# Antibody changes against a Burkholderiaceae DUF3717 domain-containing protein

Target: MSTFTIADLEVAINHCLARQPSETNCLPSDASKLGDVYGSMIWAKQDSRSIETLSVDEQAAFIRWRII

Starting Fv, numbered sequentially along each chain: VH: QVQLVESGGGVVQPGRSLRLSCAASGFSIRYLAVHWVRQAPGKGLEWVAVIIGDGSNKYYADSVKGRFTISRDNSKNTLYLQMNSLRAEDTAVYYCARPSLESGEFVWGFLIWGQGTMVTVSS VL: DIQMTQSPSTLSASVGDRVTITCRASQSVDKDLAWYQQKPGKAPKLLIYKASSLLSGVPLRFSGSGSGTEFTLTISSLQPDDFATYYCQQDYDGTTFGQGTKVEIK

Structure prediction before any mutation:
Amino acid sequence: MSTFTIADLEVAINHCLARQPSETNCLPSDASKLGDVYGSMIWAKQDSRSIETLSVDEQAAFIRWRII
Amino acid sequence: QVQLVESGGGVVQPGRSLRLSCAASGFSIRYLAVHWVRQAPGKGLEWVAVIIGDGSNKYYADSVKGRFTISRDNSKNTLYLQMNSLRAEDTAVYYCARPSLESGEFVWGFLIWGQGTMVTVSS
Amino acid sequence: DIQMTQSPSTLSASVGDRVTITCRASQSVDKDLAWYQQKPGKAPKLLIYKASSLLSGVPLRFSGSGSGTEFTLTISSLQPDDFATYYCQQDYDGTTFGQGTKVEIK
């Protein structure tokens, strides 16, 4: 499992939020899950984090919306 | 471009209320951290409040707890600061500010600032 | 709250001087410290974050150093454009600013 940065996560959140609610693959729960991870990283001043520390659902959401 | 624009400042009497707005453009404020920072005339910067994540995480400076409420309206891409029970010591320019990406890196400092809106509390 | 104390409060210097501003935290803030420049009537401008990371577009004469409780901002050769007030800011636990250092150019 690789690490991701808070920049990678912000990009993923913005990617998810750019989709219309009626567009495929952008679910409100994905934005909420990634937002919770983002908030925890901001509060803890984390620059990066292991994907393994995320819940299964959070990992899936990040992988769906990350941009490589 | 990425921009923050504050509005809603003015002159009010002590004990009154005022609501500030911070309009964002070029990015979405949903699930991102945006802060209020204030500066009294001729004085230094004072952090005021932040809203983070889904909006359930709100934090305030001790000097404003119980009087100020931070909130946002995601449909308008706008942050608010509701200021109740205003005091002379609340007189300041109020800025909204956030960290942001710069050239693909996350900049932890407050990279993006609005121009500020002036609040004057006087009898 | 973590208190941030800057010194000096005001300094006067000539163009070309090396200027050093110190910021001291009441407890360790690791490297979670930023420096800002502010000119009258304008919003603060970020110079340095994470104690020593220089923001793109900031002149190379600016540098930051330190960790834990003591930090410095250095201007290696003061220029007329550097007349301003400078603030340090920790974001390790909450957010607090130093009281500011006004740099006056003779």

Binding was never measured, and every structure and outcome here is a computed prediction.

## CDR-H1 and accompanying changes

With VH S28R, the complex was predicted to form about as readily as with the starting design, which remained the incumbent. VH Ser28 had only grazed target Leu17, suggesting little was at stake, though the arginine could not be placed reliably.

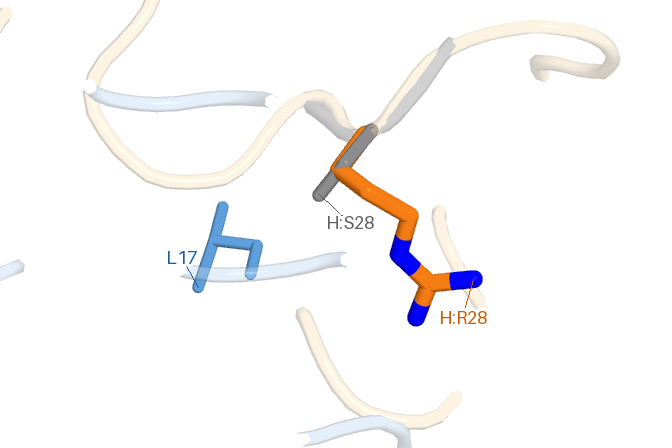
VH S28R beside target Leu17, with the old side chain gray, the new one orange and target residues blue. Only one of the repeated predictions is pictured each time, with dashes for its possible hydrogen bonds; the text goes by what most predictions agree on, which may be fewer bonds.

Introducing VH S28A+Y59R+W108F lowered predicted affinity, and the variant was dropped. VH Tyr59 had rested against target Trp43, while VH Trp108 had touched target Ile6, Ile42, Lys45 and Gln46 and hydrogen-bonded to Asp47. Losing either aromatic surface could have mattered, but the new pose was uncertain.

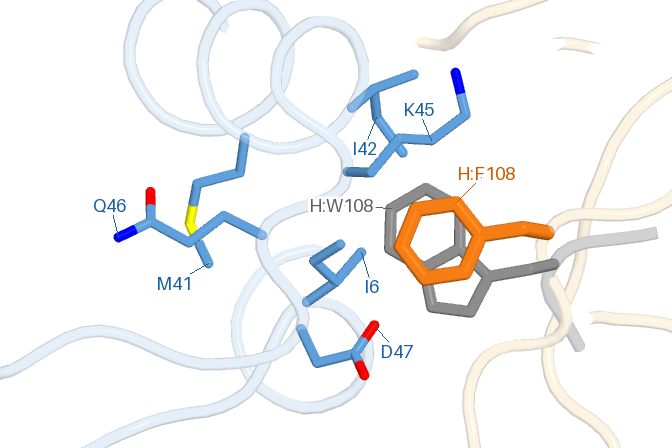
VH W108F near target Ile6, Ile42 and Lys45 to Asp47.

Variant VH Y31L was classed as affinity-preserving in the predictions and was not kept. The tyrosine had lain against target Ala31, Ser32 and Gly35. Leucine met Ile13, Leu27 and Ala31 instead, and VH Phe106 gained target Tyr38. The new hydrophobic contacts apparently offset those lost.

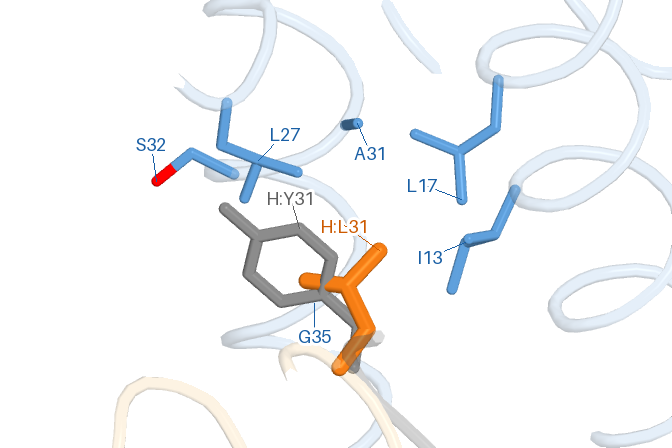
VH Y31L among target Ile13, Leu27, Ala31, Ser32 and Gly35.

Taken as a whole, VH Y31F+Y59G + VL G94D was expected to bind about as tightly as the incumbent, which stayed. It removed the VH Tyr31 hydroxyl and the ring that met target Trp43, and put an acid near target Lys45. Without a dependable pose, tolerance could not be distinguished from compensation.

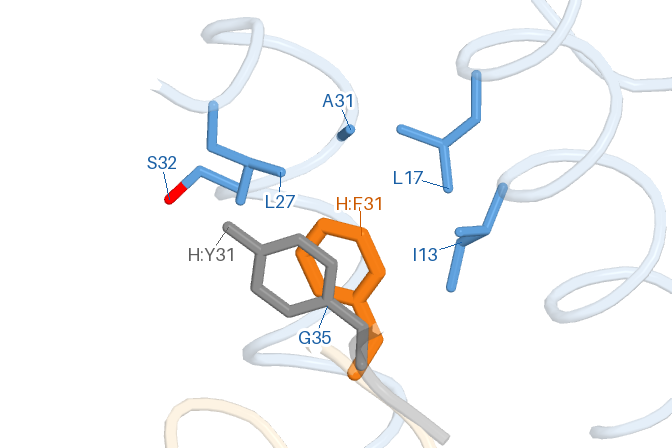
VH Y31F near target Ala31, Ser32 and Gly35.

With VH L101H+W108N + VL K50N, the complex was predicted to form less readily, so the incumbent held. VH Leu101 had contacted target Ala7 and Glu10, and VL Lys50 had formed a salt bridge with target Asp47. The changes sacrificed that charge and much nonpolar surface, but the pose was unresolved and none could be singled out.

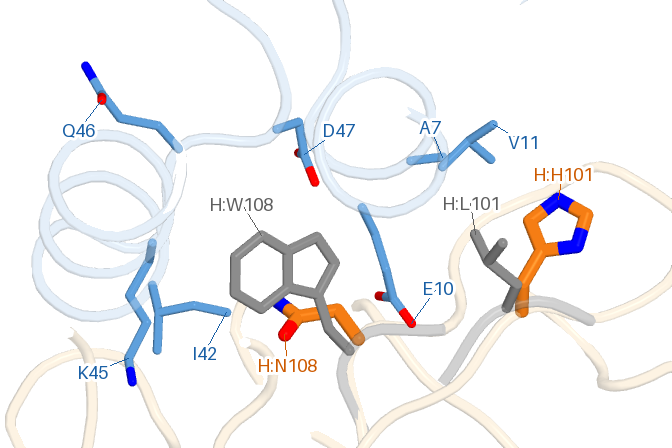
VH L101H+W108N, laid onto the earlier pose, near target Ala7, Glu10, Ile42 and Asp47.

Introducing VH L32F raised predicted affinity, making this variant the incumbent. Phenylalanine kept the leucine's contacts with target Glu10 and Tyr38 and also reached Ile13, probably filling the space along that helix better. VH Tyr31 gained target Ile13 and Leu17, and VH Asp54 gained a backbone hydrogen bond with target Asp36, although VH Ile52 lost target Ile42.

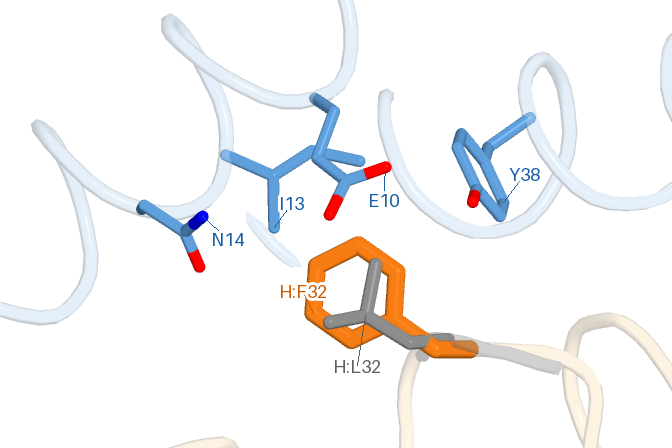
VH L32F beside target Glu10, Ile13 and Tyr38.

## Around CDR-H3

Variant VH W108H was predicted to be strongly affinity-lowering and was discarded. Histidine can donate a hydrogen bond, but its small ring probably could not span target Ile6, Ile42 and the Lys45 to Asp47 loop as tryptophan had. Its placement remained uncertain.

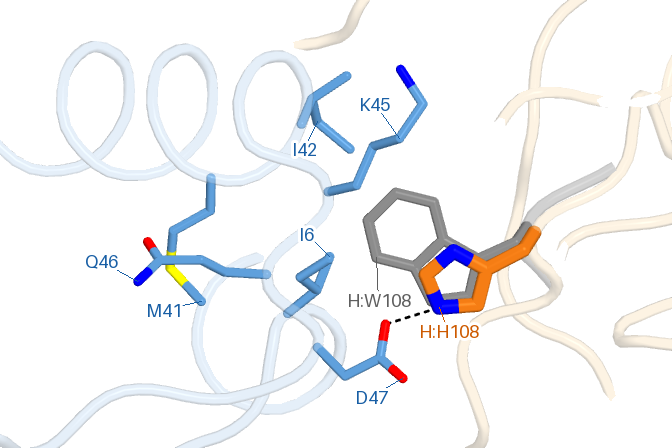
VH W108H near target Ile6, Ile42 and Lys45 to Asp47.

Taken together, VH R98I+F106I + VL D91N looked likely to bind far less tightly than the incumbent, and the changes were abandoned. They removed the charges behind the salt bridges from VH Arg98 to target Glu10 and from VL Asp91 to target Lys45. Also gone was the VH Phe106 ring, which had nestled among target Ile6, Ala7, Tyr38 and Ile42. No trustworthy pose emerged, and any of these losses could have contributed.

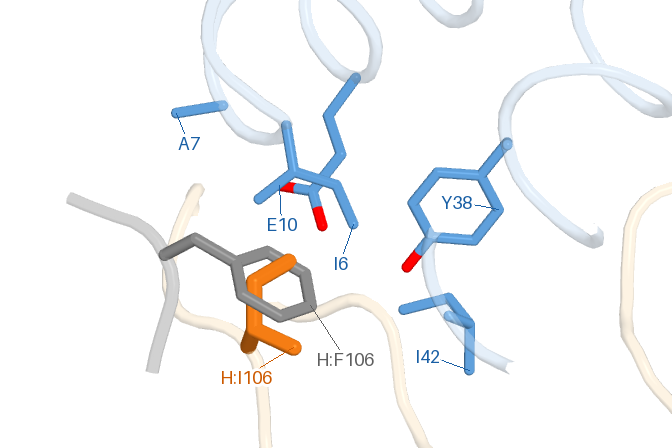
VH F106I among target Ile6, Ala7, Tyr38 and Ile42.

With VH P99L, the complex was predicted to form far more readily, and the variant became the incumbent. Proline had skimmed target Ile42, and leucine only brushed Ile42 and Tyr38. VH Arg30 gained a salt bridge with target Asp36, while VL Lys50 lost its bridge to Asp47 and VH Trp108 lost Ile42. These contacts hardly explained so large a gain. Releasing proline's backbone constraint may have let the loop settle better.

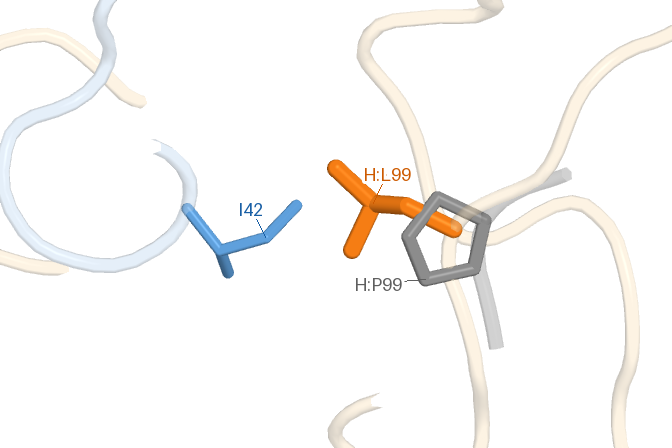
VH P99L beside target Ile42.

Introducing VH F32L+I52L+F106L sharply lowered predicted affinity, leaving the incumbent in place. VH Leu32 retained only target Tyr38 and VH Leu106 only target Ile6, whereas VH Leu52 added target Trp43. VH Trp108 regained target Ile42, but the VH Arg30 salt bridge and the contact between VH Trp47 and target Trp43 disappeared. The leucines seemed too small to replace the two rings.

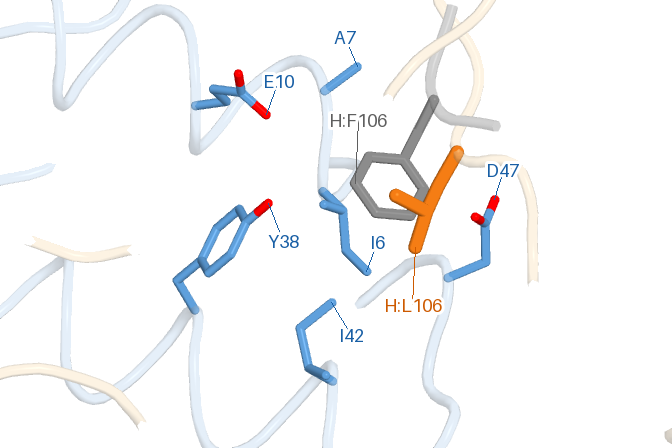
VH F106L among target Ile6, Ala7, Tyr38 and Ile42.

## CDR-H2 and the CDR-H3 tryptophan

Variant VH I52L was rated affinity-preserving in the predictions and was not adopted. Leucine kept isoleucine's contact with target Gly39 and added Trp43, while VH Tyr31 lost target Gly35. This near-even trade suggested that the preceding variant had suffered from replacing one or both phenylalanines.

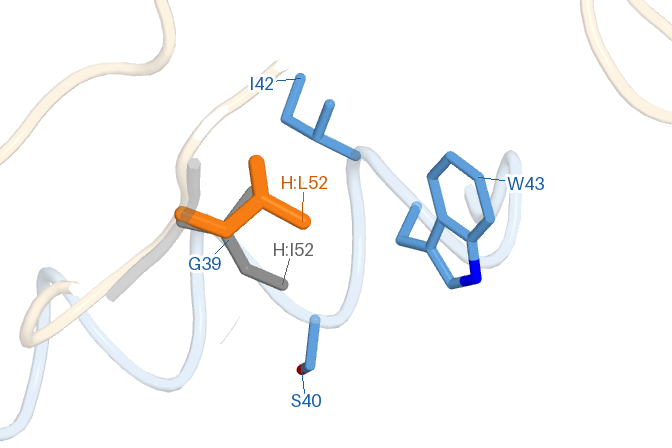
VH I52L near target Gly39, Ile42 and Trp43.

Taken alone, VH W108L was expected to bind far less tightly than the incumbent and was rejected. Leucine is hydrophobic, but it lacks both the broad indole face and a side-chain donor for target Asp47. Either could have mattered, as the pose was unreliable.

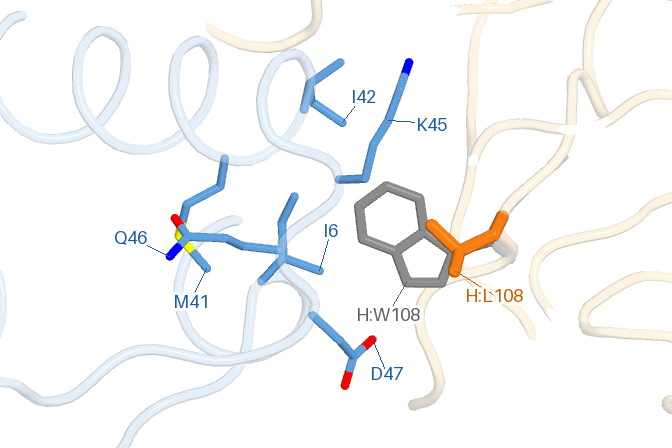
VH W108L, laid onto the earlier pose, near target Ile6 and Lys45 to Asp47.

With VH W108Y, the complex was predicted to form far less readily, and the incumbent stood. Tyrosine offers both a ring and a donor, so the site seemed to require tryptophan's particular size and geometry, although this pose was also uncertain.

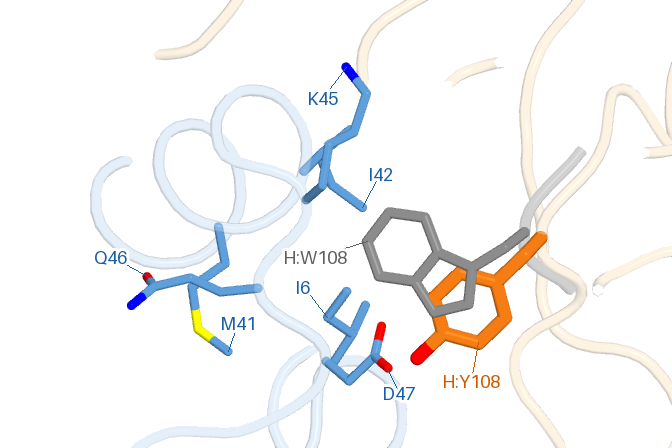
VH W108Y near target Ile6 and Lys45 to Asp47.

Introducing VH I52L+G55R + VL V29I raised predicted affinity, and all three changes were carried forward. VH Gly55 had made no stable contact, but arginine lay against target Asp36, forming a salt bridge and a backbone hydrogen bond. VH Asp54 escaped its unfavorable closeness to that acid and hydrogen-bonded to target Ser32. VH Leu52 touched target Gly39, Ile42 and Trp43, while VH Arg30 lost its bridge and VH Tyr31 lost target Ile13.

Since VH I52L alone had been neutral and VL residue 29 made no lasting target contact, the arginine was a plausible contributor, but it was never tested alone.

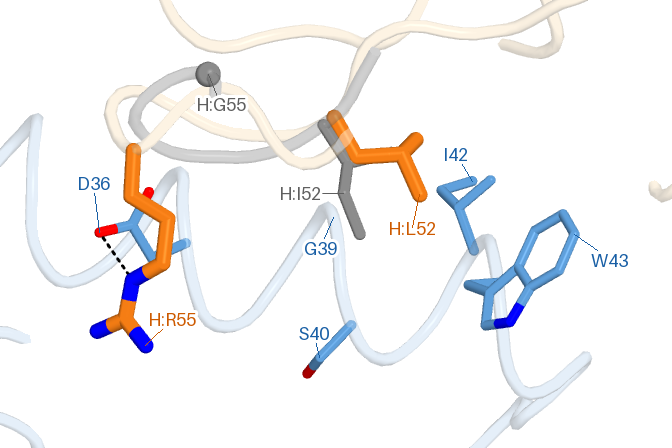
VH I52L+G55R near target Asp36, Gly39, Ile42 and Trp43.

## Around CDR-L3

Variant VH S28A+W108H + VL T95W was predicted to be affinity-lowering and was set aside. VH Ala28 skimmed target Leu17 as serine had. VL Thr95 had just reached target Lys45, and tryptophan there covered Ile42, Trp43 and Lys45. VH His108 kept the hydrogen bond to target Asp47 but none of the indole's packing, suggesting that the bond alone was insufficient. VH Ser100 also lost its hydrogen bond to target Glu10, and VL Asp91 its packing against target Lys45.

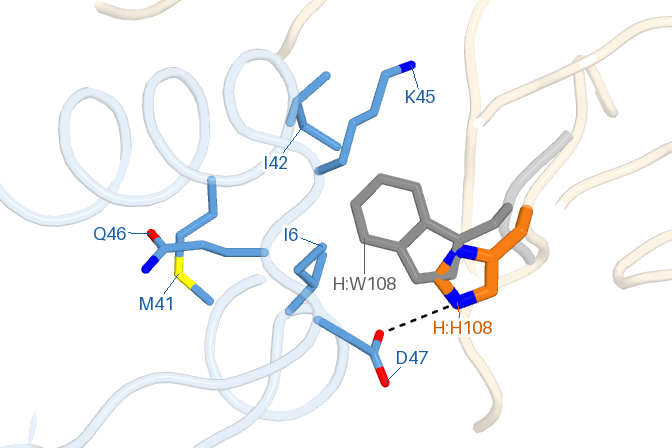
VH W108H near target Ile6 and Lys45 to Asp47.

On its own, VL G94P was expected to bind about as tightly as the incumbent and was not retained. Proline preserved glycine's backbone hydrogen bond with target Lys45 and added contact with Trp43, with no evident benefit.

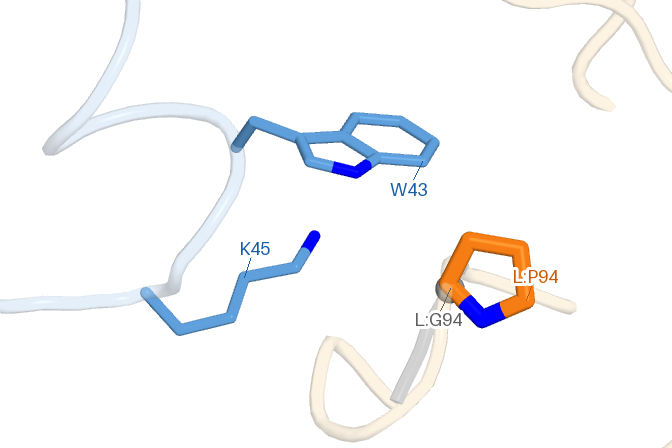
VL G94P beside target Trp43 and Lys45.

## The whole interface

The best design carried VH L32F+I52L+G55R+P99L + VL V29I. It had a confidently modelled interface and was predicted to bind far better than the start.

Final Fv: VH: QVQLVESGGGVVQPGRSLRLSCAASGFSIRYFAVHWVRQAPGKGLEWVAVILGDRSNKYYADSVKGRFTISRDNSKNTLYLQMNSLRAEDTAVYYCARLSLESGEFVWGFLIWGQGTMVTVSS VL: DIQMTQSPSTLSASVGDRVTITCRASQSIDKDLAWYQQKPGKAPKLLIYKASSLLSGVPLRFSGSGSGTEFTLTISSLQPDDFATYYCQQDYDGTTFGQGTKVEIK

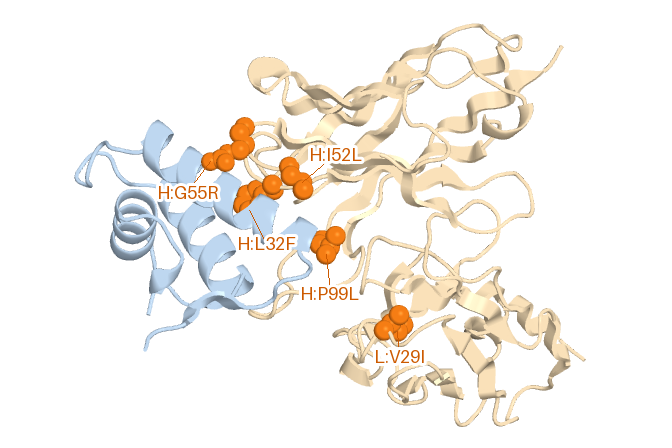
The final complex, with the target pale blue, the binder pale orange and side chains that differ from the start as orange spheres.

The predictions favored large aromatics at the center of the interface: VH Phe32 against target Glu10, Ile13 and Tyr38, VH Phe106 against target Ile6, Ala7, Tyr38 and Ile42, and above all VH Trp108 between target Ile6 and the Lys45 to Asp47 loop. They preferred leucine to proline at VH 99, while VH 31 accepted tyrosine or leucine, and VH 52 isoleucine or leucine.

Around that core, the favored design paired opposite charges: VH Arg98 with target Glu10, VH Arg55 with target Asp36, and VL Asp91 with target Lys45, though none of these residues was tested alone. The predictions argued against replacing VH Trp108, shrinking the central phenylalanines, or making combined changes that strip away salt bridges and packing together.